The target is a tail assembly chaperone from an unclassified Caudoviricetes phage, possibly a single domain of it: MLKETITYTDFDGNPRTEDLYFHLSPAEMTQLQFSVPGGLKNSLEDAIKRQDGPAMMDFFVKIVKMSYGIKSADGRKFEKSEAIYNDFAQTNAYVEFFMRLVTEQDFAKKFTDRVLPDMNKYVKPDSANSSAAVASMSTT

The starting design is a 74-residue minibinder: MDYIEEIEEEFEEVLEEFEDSPELRELFEDLLKFLKKSKKGGPGSPAVVAIVNFILDFLKIIFKEEEKEEEERE

The two are predicted to dock like this:
């Protein structure tokens, strides 16, 4: 999860400081891959092959949109909806966040490192560990 | 610091991990070409870096999942 504190000037000229939260779960990543006709992988590969900057930008913006949400105070929930995103996207907090994301290399890398899910937990365990787990179950 | 060199280093590391994937190599070469073209093109370079980094991490996830499926067939 990315927590980013953003300071911005609102439309009345008043300074504001807000905490923004971004998270993309392994479940959401998996669903995203199947959400595009013909597969998201194939669509992305075609955009890369064609050097289609606009299509790659649209994909990036889609991920920013999908990852934005409201973290509950107790940390149990991360709320996402079209309404939640649209409320954020209409603010100068969004403008400040997006412009930092596309102008600051270190910030862009922080976003990808913190927001994209670590799928290693859902990659296979070692074959030895799997064999050991089966043997353990057999002996208990 | 030259972020292209940083991306090239991560690119080589990922290719070593997935060396038996000529598809991934071709994609990374195209991403690097896109990045270098945009750097010469002016103010869009940081935005292109953000996109390339994101796409790189996304591709790693996809190829990790494919590696898992291959192993399950054994």
């Amino acid at each position: 999860m990315l927590k980013e504190t953003i300071t911005y000037t609102d439309f009345d000229g008043n300074p504001r400081t807000e905490d923004l939260y971004f998270h993309l779960s392994p479940a959401e990543m998996t669903q995203l891959q199947f959400s595009v006709p013909g597969g998201l992988k194939n669509s992305l590969e075609d955009a890369i092959k064609r050097q289609d900057g606009p299509a790659m930008m649209d994909f990036f913006v889609k991920i920013v949109k999908m990852s934005y949400g409201i973290k509950s105070a107790d940390g149990r929930k991360f709320e996402k909806s079209e309404a939640i995103y649209n409320d954020f996207a209409q603010t100068n907090a969004y403008v400040e966040f997006f412009m930092r994301l596309v102008t600051e290399q270190d910030f862009a890398k922080k976003f990808t490192d913190r927001v994209l899910p670590d799928m290693n937990k859902y990659v296979k365990p070692d074959s030895a560990n799997s064999s050991a787990a089966v043997a353990s179950m057999s002996t208990t | 610091m030259d972020y292209i060199e940083e991306i090239e280093e991560e690119f080589e590391e990922v290719l070593e991990e997935f060396e038996d994937s000529p598809e991934l190599r071709e994609l990374f070469e195209d991403l690097l070409k896109f990045l270098k073209k945009s750097k010469k093109g002016g103010p869009g370079s940081p935005a292109v870096v953000a996109i390339v980094n994101f796409i790189l991490d996304f591709l790693k996830i996809i190829f990790k999942e494919e590696e898992k499926e291959e192993e399950e067939r054994e």

The site is mostly helical. The binder's third helix lies along a hydrophobic surface that includes the target's Met29, Leu44, Met56, Phe59, Phe60 and Leu116. Its second helix meets target Ile48 and Gln51, while its first reaches target Gln105 and Lys109. All structures and outcomes here are computed, and none has been checked by experiment. Edits always name binder positions, and each step is made on, and compared with, the best design so far.

What happens with L31V + K64S, when binder Leu31 rests on target Ile48 and binder Lys64 only grazes target Asn120? Predicted affinity falls, and the starting design stays. Val31 still meets target Ile48, but backbone hydrogen bonds from the second helix to target Gln51 disappear, perhaps because the shorter side chain lets that helix settle differently.

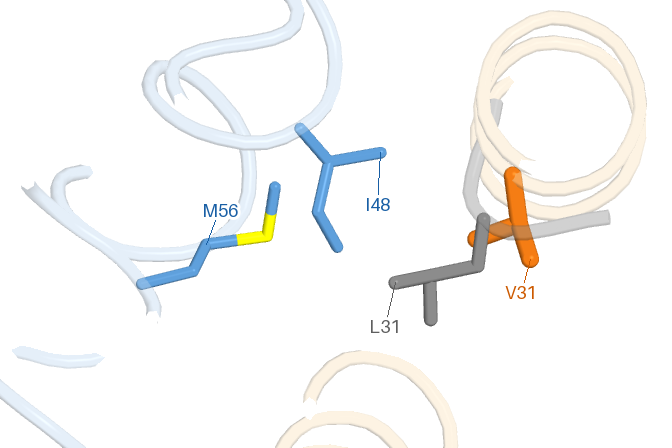
L31V near target Ile48 and Met56, with the old side chain in gray, the new one in orange and target residues in blue. The close-ups each come from a single predicted structure, whose polar contacts are dashed; the text follows the consensus of the predictions, so the two can differ.

How does F58V + K68F fare? Binder Phe58 sits against target Met29, Leu40, Leu44 and Phe59, and binder Lys68 against target Val123. The pair outperforms the start in silico and is carried forward. Val58 keeps only target Leu44, and Phe68 takes over the contact with target Val123. The smaller residue may relieve crowding, or the new ring may suit a nonpolar neighbor.

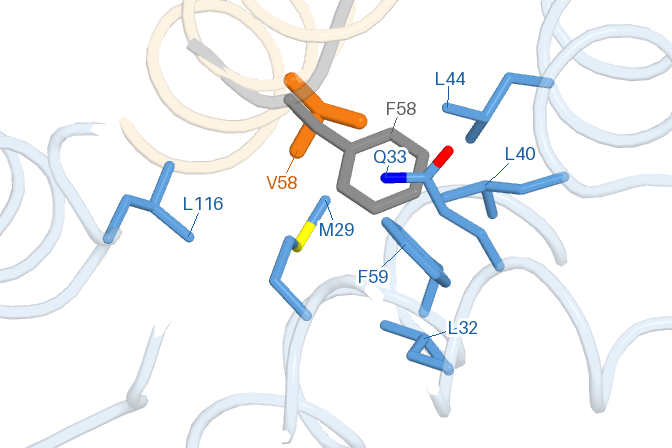
F58V with target Met29, Leu40, Leu44 and Phe59.

What about I61R + E69A, where binder Ile61 touches target Met29 and Met119 and binder Glu69 has no lasting partner? This is a predicted loss, and both edits are dropped. Arg61 hydrogen-bonds to the target backbone at Thr112, Leu116 and Pro117 but leaves both methionines, while Ala69 skims target Val123. The new bonds may not repay the lost packing.

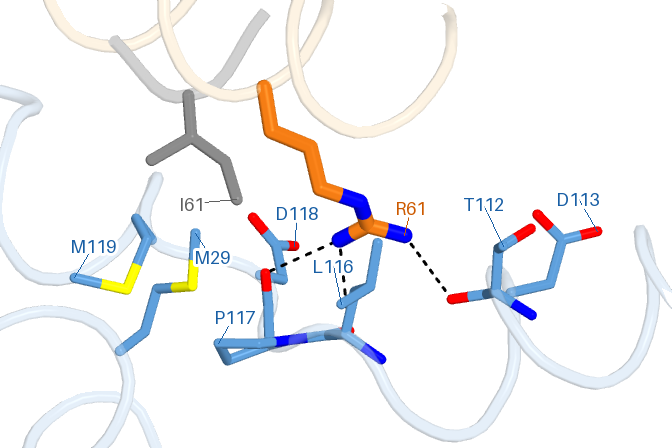
I61R with target Met29, Thr112, Leu116, Pro117 and Met119.

Does Y3L + P46Q make a difference, given that binder Tyr3 lies on target Gln105 and binder Pro46 on target Thr103? The calculation finds little change, so neither is kept. Leu3 preserves its contact, and Gln46 only brushes target Val102 and Thr103. These edge positions appear to allow some variation.

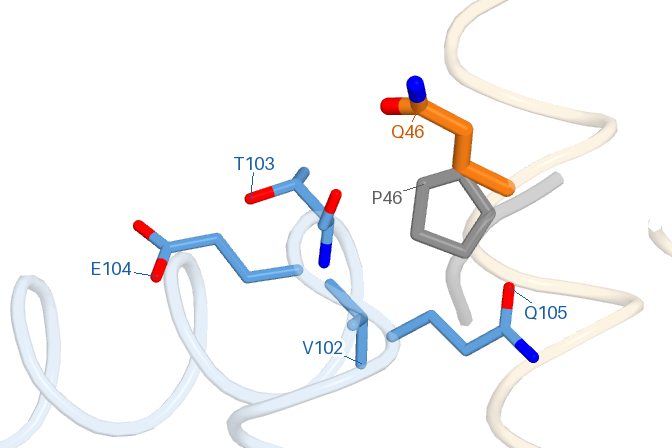
P46Q beside target Val102, Thr103 and Gln105.

Where does L27F + V58Y lead? Binder Leu27 contacts target Glu45 and Ile48, and binder Val58 contacts target Leu44. Predicted affinity falls steeply, and the pair is discarded. Tyr58 reaches target Met29, Leu32, Leu44 and Phe59 and hydrogen-bonds to target Gln33, yet Phe27 and binder Ile55 both lose target Ile48. The bulky rings may wedge the helices away from that residue.

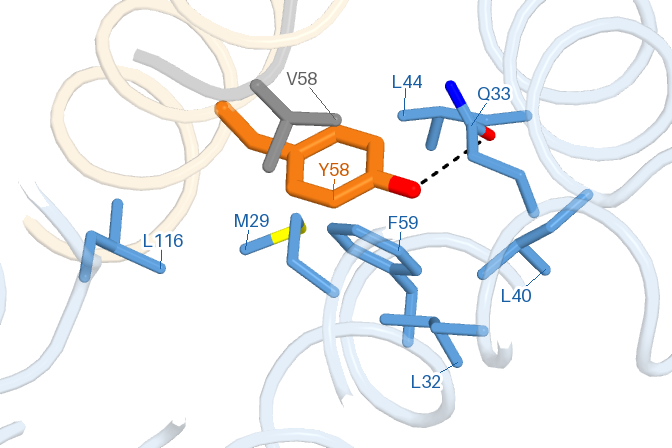
V58Y among target Met29, Leu32, Gln33, Leu44 and Phe59.

What comes of N53Y + D57K? Binder Asn53 hardly reaches target Lys109, while binder Asp57 touches target Leu116 and sits near the like charge of target Asp113. The result is a predicted gain, and both edits stay. Tyr53 lies across target Lys109, Thr112 and Asp113, hydrogen-bonding to the aspartate, and Lys57 rests on target Thr112. Added packing and relief of repulsion plausibly outweigh a lost salt bridge between binder Glu10 and target Lys109.

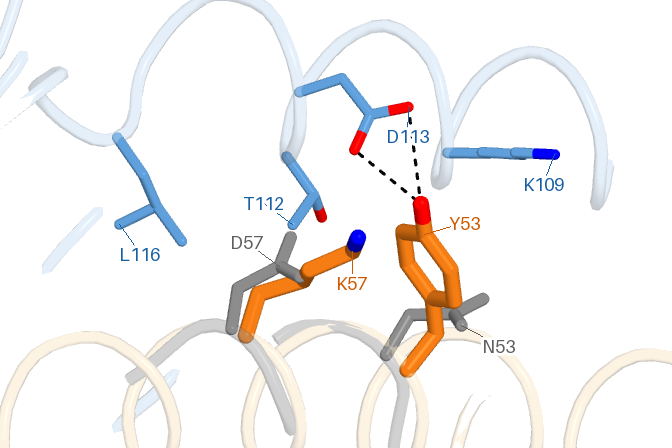
N53Y and D57K with target Lys109, Thr112, Asp113 and Leu116.

How does the design respond to I61R + E65V? Binder Ile61 now lies against target Met29 and Leu116, and binder Glu65 hydrogen-bonds to target Gln33. The variant scores above the best design so far and replaces it. Val65 has no steady partner, but Arg61 packs along target Met29, Leu116 and Met119 and bonds to the backbone of target Pro117. Unlike the earlier arginine, it adds a hydrogen bond without giving up the methionines. That may explain the difference, although the companion edit and the surrounding design differ too.

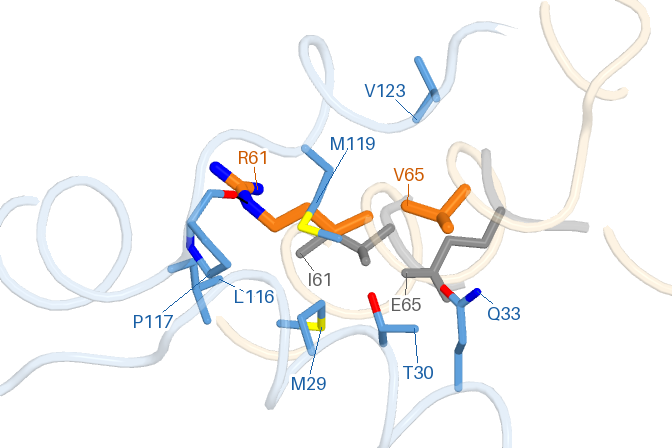
I61R and E65V with target Met29, Gln33, Leu116, Pro117 and Met119.

And K37L + R61M, with binder Lys37 at the fringe of target Gln51 and binder Arg61 holding the contacts just described? The calculation disfavors the pair, which is set aside. Leu37 remains marginal. Met61 covers target Met29, Leu116, Pro117 and Met119, but its side chain cannot donate a hydrogen bond, suggesting that arginine's polar tip matters.

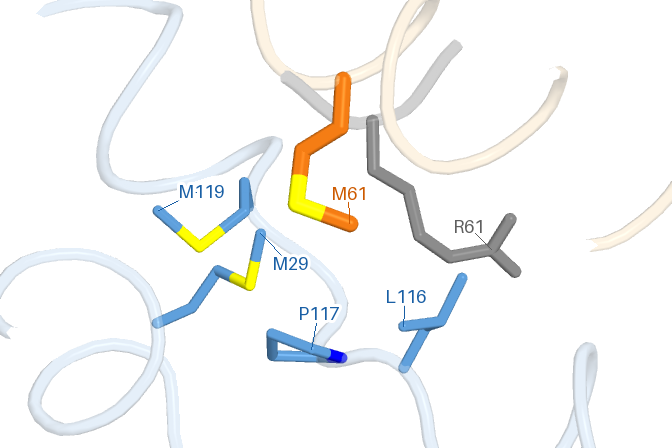
R61M with target Met29, Leu116, Pro117 and Met119.

What follows from P46Q + I51V? Binder Pro46 meets target Thr103, and binder Ile51 nestles among target Met56, Met57 and Phe60. Predicted affinity holds about level, and the design stays as it was. Gln46 again makes only glancing contact, while Val51 retains the same partners, so a slightly smaller branched residue seems to fit.

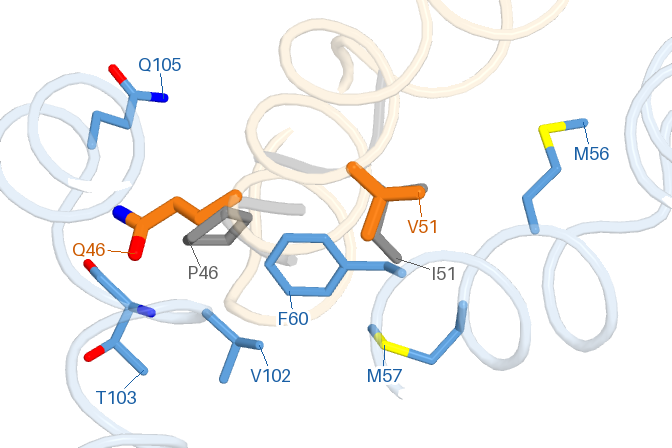
P46Q and I51V with target Met56, Met57, Phe60 and Thr103.

What is the effect of Y3W + K57R, where binder Tyr3 leans on target Gln105 and Lys109 and binder Lys57 on target Thr112? A large predicted loss rules the pair out. Trp3 keeps its partners and adds target Ala108, and Arg57 still meets target Thr112. Binder Lys33 slips off target Gln51, but the contacts hardly explain so big a drop.

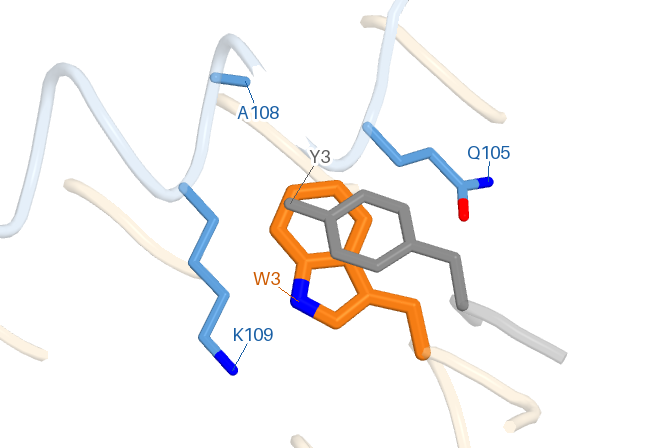
Y3W beside target Gln105, Ala108 and Lys109.

How about E23R + I51V? Binder Glu23 currently has no stable contact, and binder Ile51 sits with target Met56, Met57 and Phe60. This variant underperforms in silico and is not kept. Arg23 finds no partner and Val51 keeps the same ones, while binder Asp30 loses target Ile48. Since I51V was tolerated earlier, suspicion falls on the charge reversal, though it is not isolated.

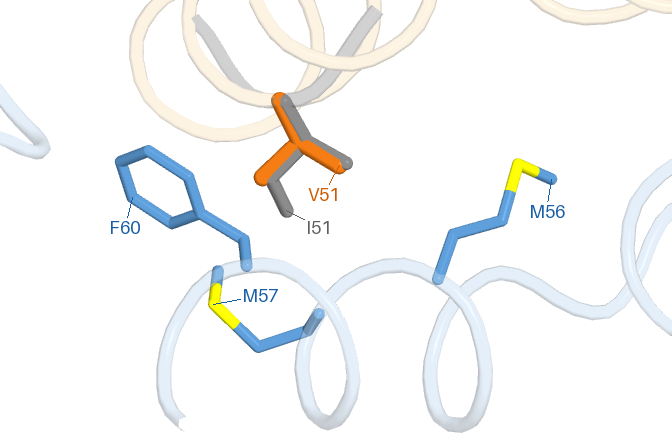
I51V with target Met56, Met57 and Phe60.

What does V49A + F68K do, when neither binder Val49 nor binder Phe68 now touches the target consistently? Predicted affinity drops, so valine and phenylalanine remain. Neither replacement makes a steady contact, but packing on target Leu32, Ile48 and Gln51 is lost elsewhere. Any effect is probably indirect, perhaps through the binder's own shape.

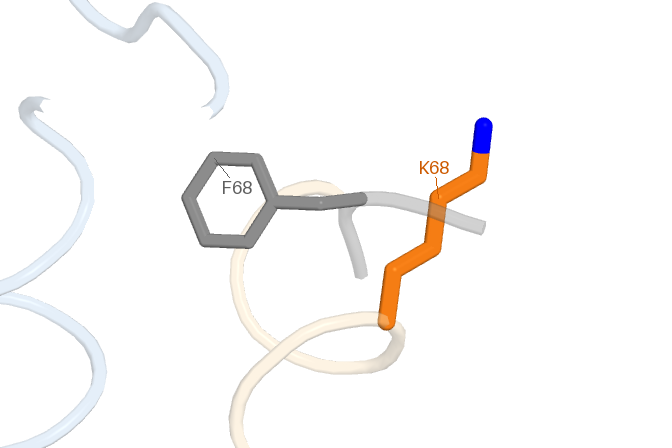
F68K, with the old binder laid onto the new pose and no target residue close enough to draw.

How does Y3W + L27E turn out? Binder Tyr3 contacts target Gln105 and Lys109, and binder Leu27 contacts target Glu45 and Ile48. The variant scores far below the best design so far and is abandoned. No reliable pose emerges, so its contacts cannot be read. A carboxylate would be poorly suited to an acidic and a nonpolar neighbor, but Trp3 also appeared in an earlier steep fall, and either edit could be responsible.

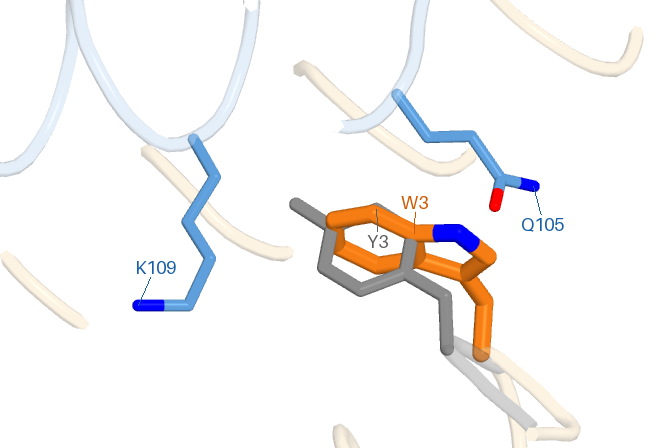
Y3W near target Gln105 and Lys109, with the variant laid onto the earlier design's pose.

What changes with K33S + I62E? Binder Lys33 lies along target Gln51, and binder Ile62 against target Leu32, Gln33 and Lys41. The pair is disfavored by the calculation and left behind. Ser33 scarcely reaches its partner, and Glu62 meets target Met29 and Gln33 without forming a salt bridge to target Lys41. A charge in this partly nonpolar spot is likely costly.

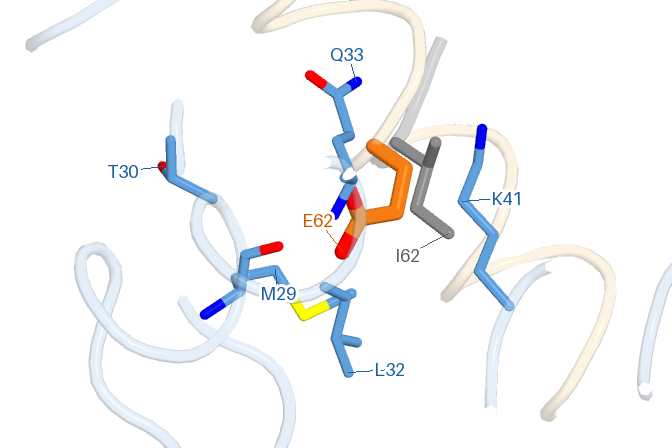
I62E with target Met29, Leu32, Gln33 and Lys41.

Where does R61V + E66Q leave the design? Binder Arg61 spans target Met29, Leu116 and Met119 and bonds to target Pro117, while binder Glu66 has no regular partner. The predicted loss is large, and the design is unchanged. Gln66 picks up target Lys41, but Val61 gives up target Leu116 and the backbone bond. Losing both reach and polarity may be why this falls further than the methionine variant.

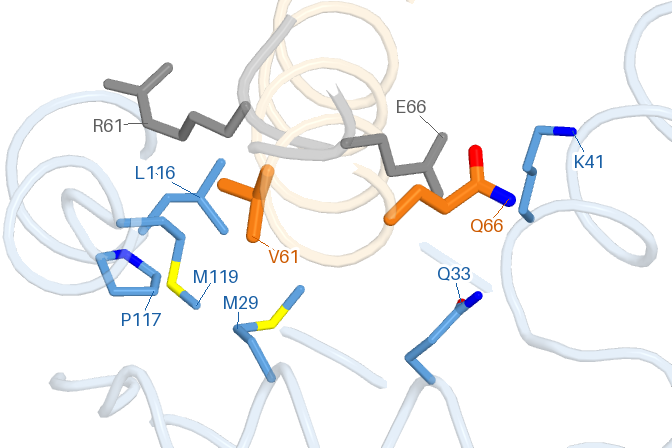
R61V and E66Q with target Met29, Lys41, Leu116, Pro117 and Met119.

What should we expect of F54L + V58T? Binder Phe54 nests among target Phe60, Ile63, Phe111, Thr112 and Leu116, and binder Val58 now meets target Phe59 and Leu116. Predicted affinity declines, and neither edit survives. Leu54 trades target Phe111 for Phe59, and Thr58 touches target Met29 and Phe59. Its hydroxyl may be ill suited to such oily surroundings.

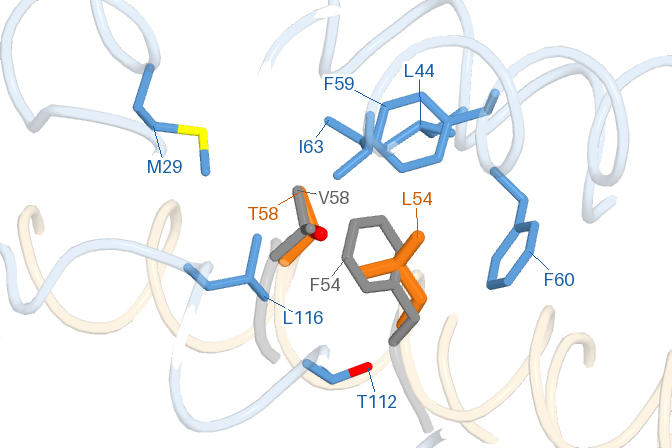
F54L and V58T with target Met29, Phe59, Phe60, Ile63 and Leu116.

What if the edits are F54L + K57Q, with binder Phe54 in that same pocket and binder Lys57 on target Thr112? The variant scores about the same and is not adopted. Leu54 keeps every partner except target Phe111, and Gln57 stays on target Thr112. Leucine thus seems acceptable, pointing to V58T in the previous step, and position 57 may not need a positive charge.

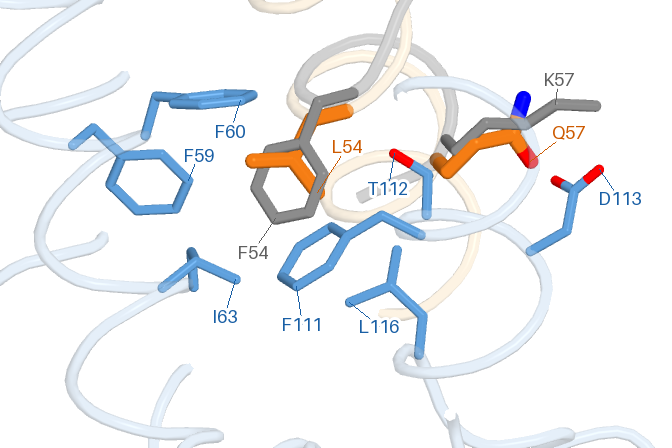
F54L and K57Q with target Phe60, Phe111, Thr112, Asp113 and Leu116.

How does F34H + I51M compare? Binder Phe34 covers target Gln51, Gly53 and Met56, with a backbone hydrogen bond to the glutamine, and binder Ile51 adjoins target Met56, Met57 and Phe60. The pair underperforms badly in silico and is rejected. Met51 keeps its neighbors, but His34 retains only packing on target Gln51, and the whole pose shifts. The more polar ring may fail to hold this patch, or the longer methionine may push the binder aside.

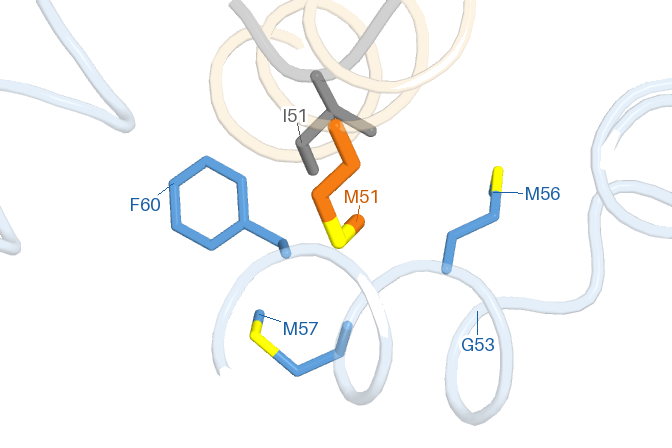
I51M with target Gly53, Met56, Met57 and Phe60.

The best design overall carries N53Y + D57K + F58V + I61R + E65V + K68F. It has a confidently modelled interface and scores far above the start: MDYIEEIEEEFEEVLEEFEDSPELRELFEDLLKFLKKSKKGGPGSPAVVAIVYFILKVLKRIFKVEEFEEEERE

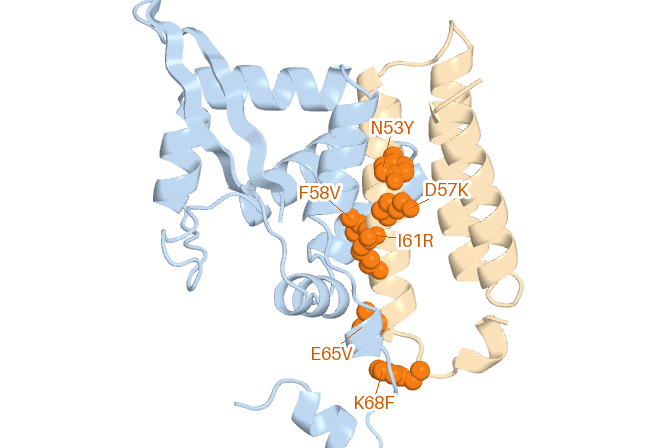
The final complex, with the target in pale blue, the binder in pale orange and side chains that differ from the start as orange spheres.

The predictions favor a hydrophobic face on the binder's third helix: isoleucine or valine at 51 against target Met56, Met57 and Phe60, phenylalanine or leucine at 54, and compact nonpolar residues at 55, 58 and 62. Along its border, they favor Tyr53 bonding to target Asp113, a nonacidic residue at 57, and Arg61, provided it can both pack on target Met29 and Met119 and reach the backbone of target Pro117. On the second helix, binder Leu27, Leu31 and Phe34 are best left covering target Ile48, Gln51 and Met56.

Since edits came in pairs, the cautions are inferences. The calculations argue against tryptophan at binder position 3, a ring or hydroxyl at 58, an acid at 27 or 62, and a short side chain at 61. This target appears to reward close fit more than bulk or extra contacts.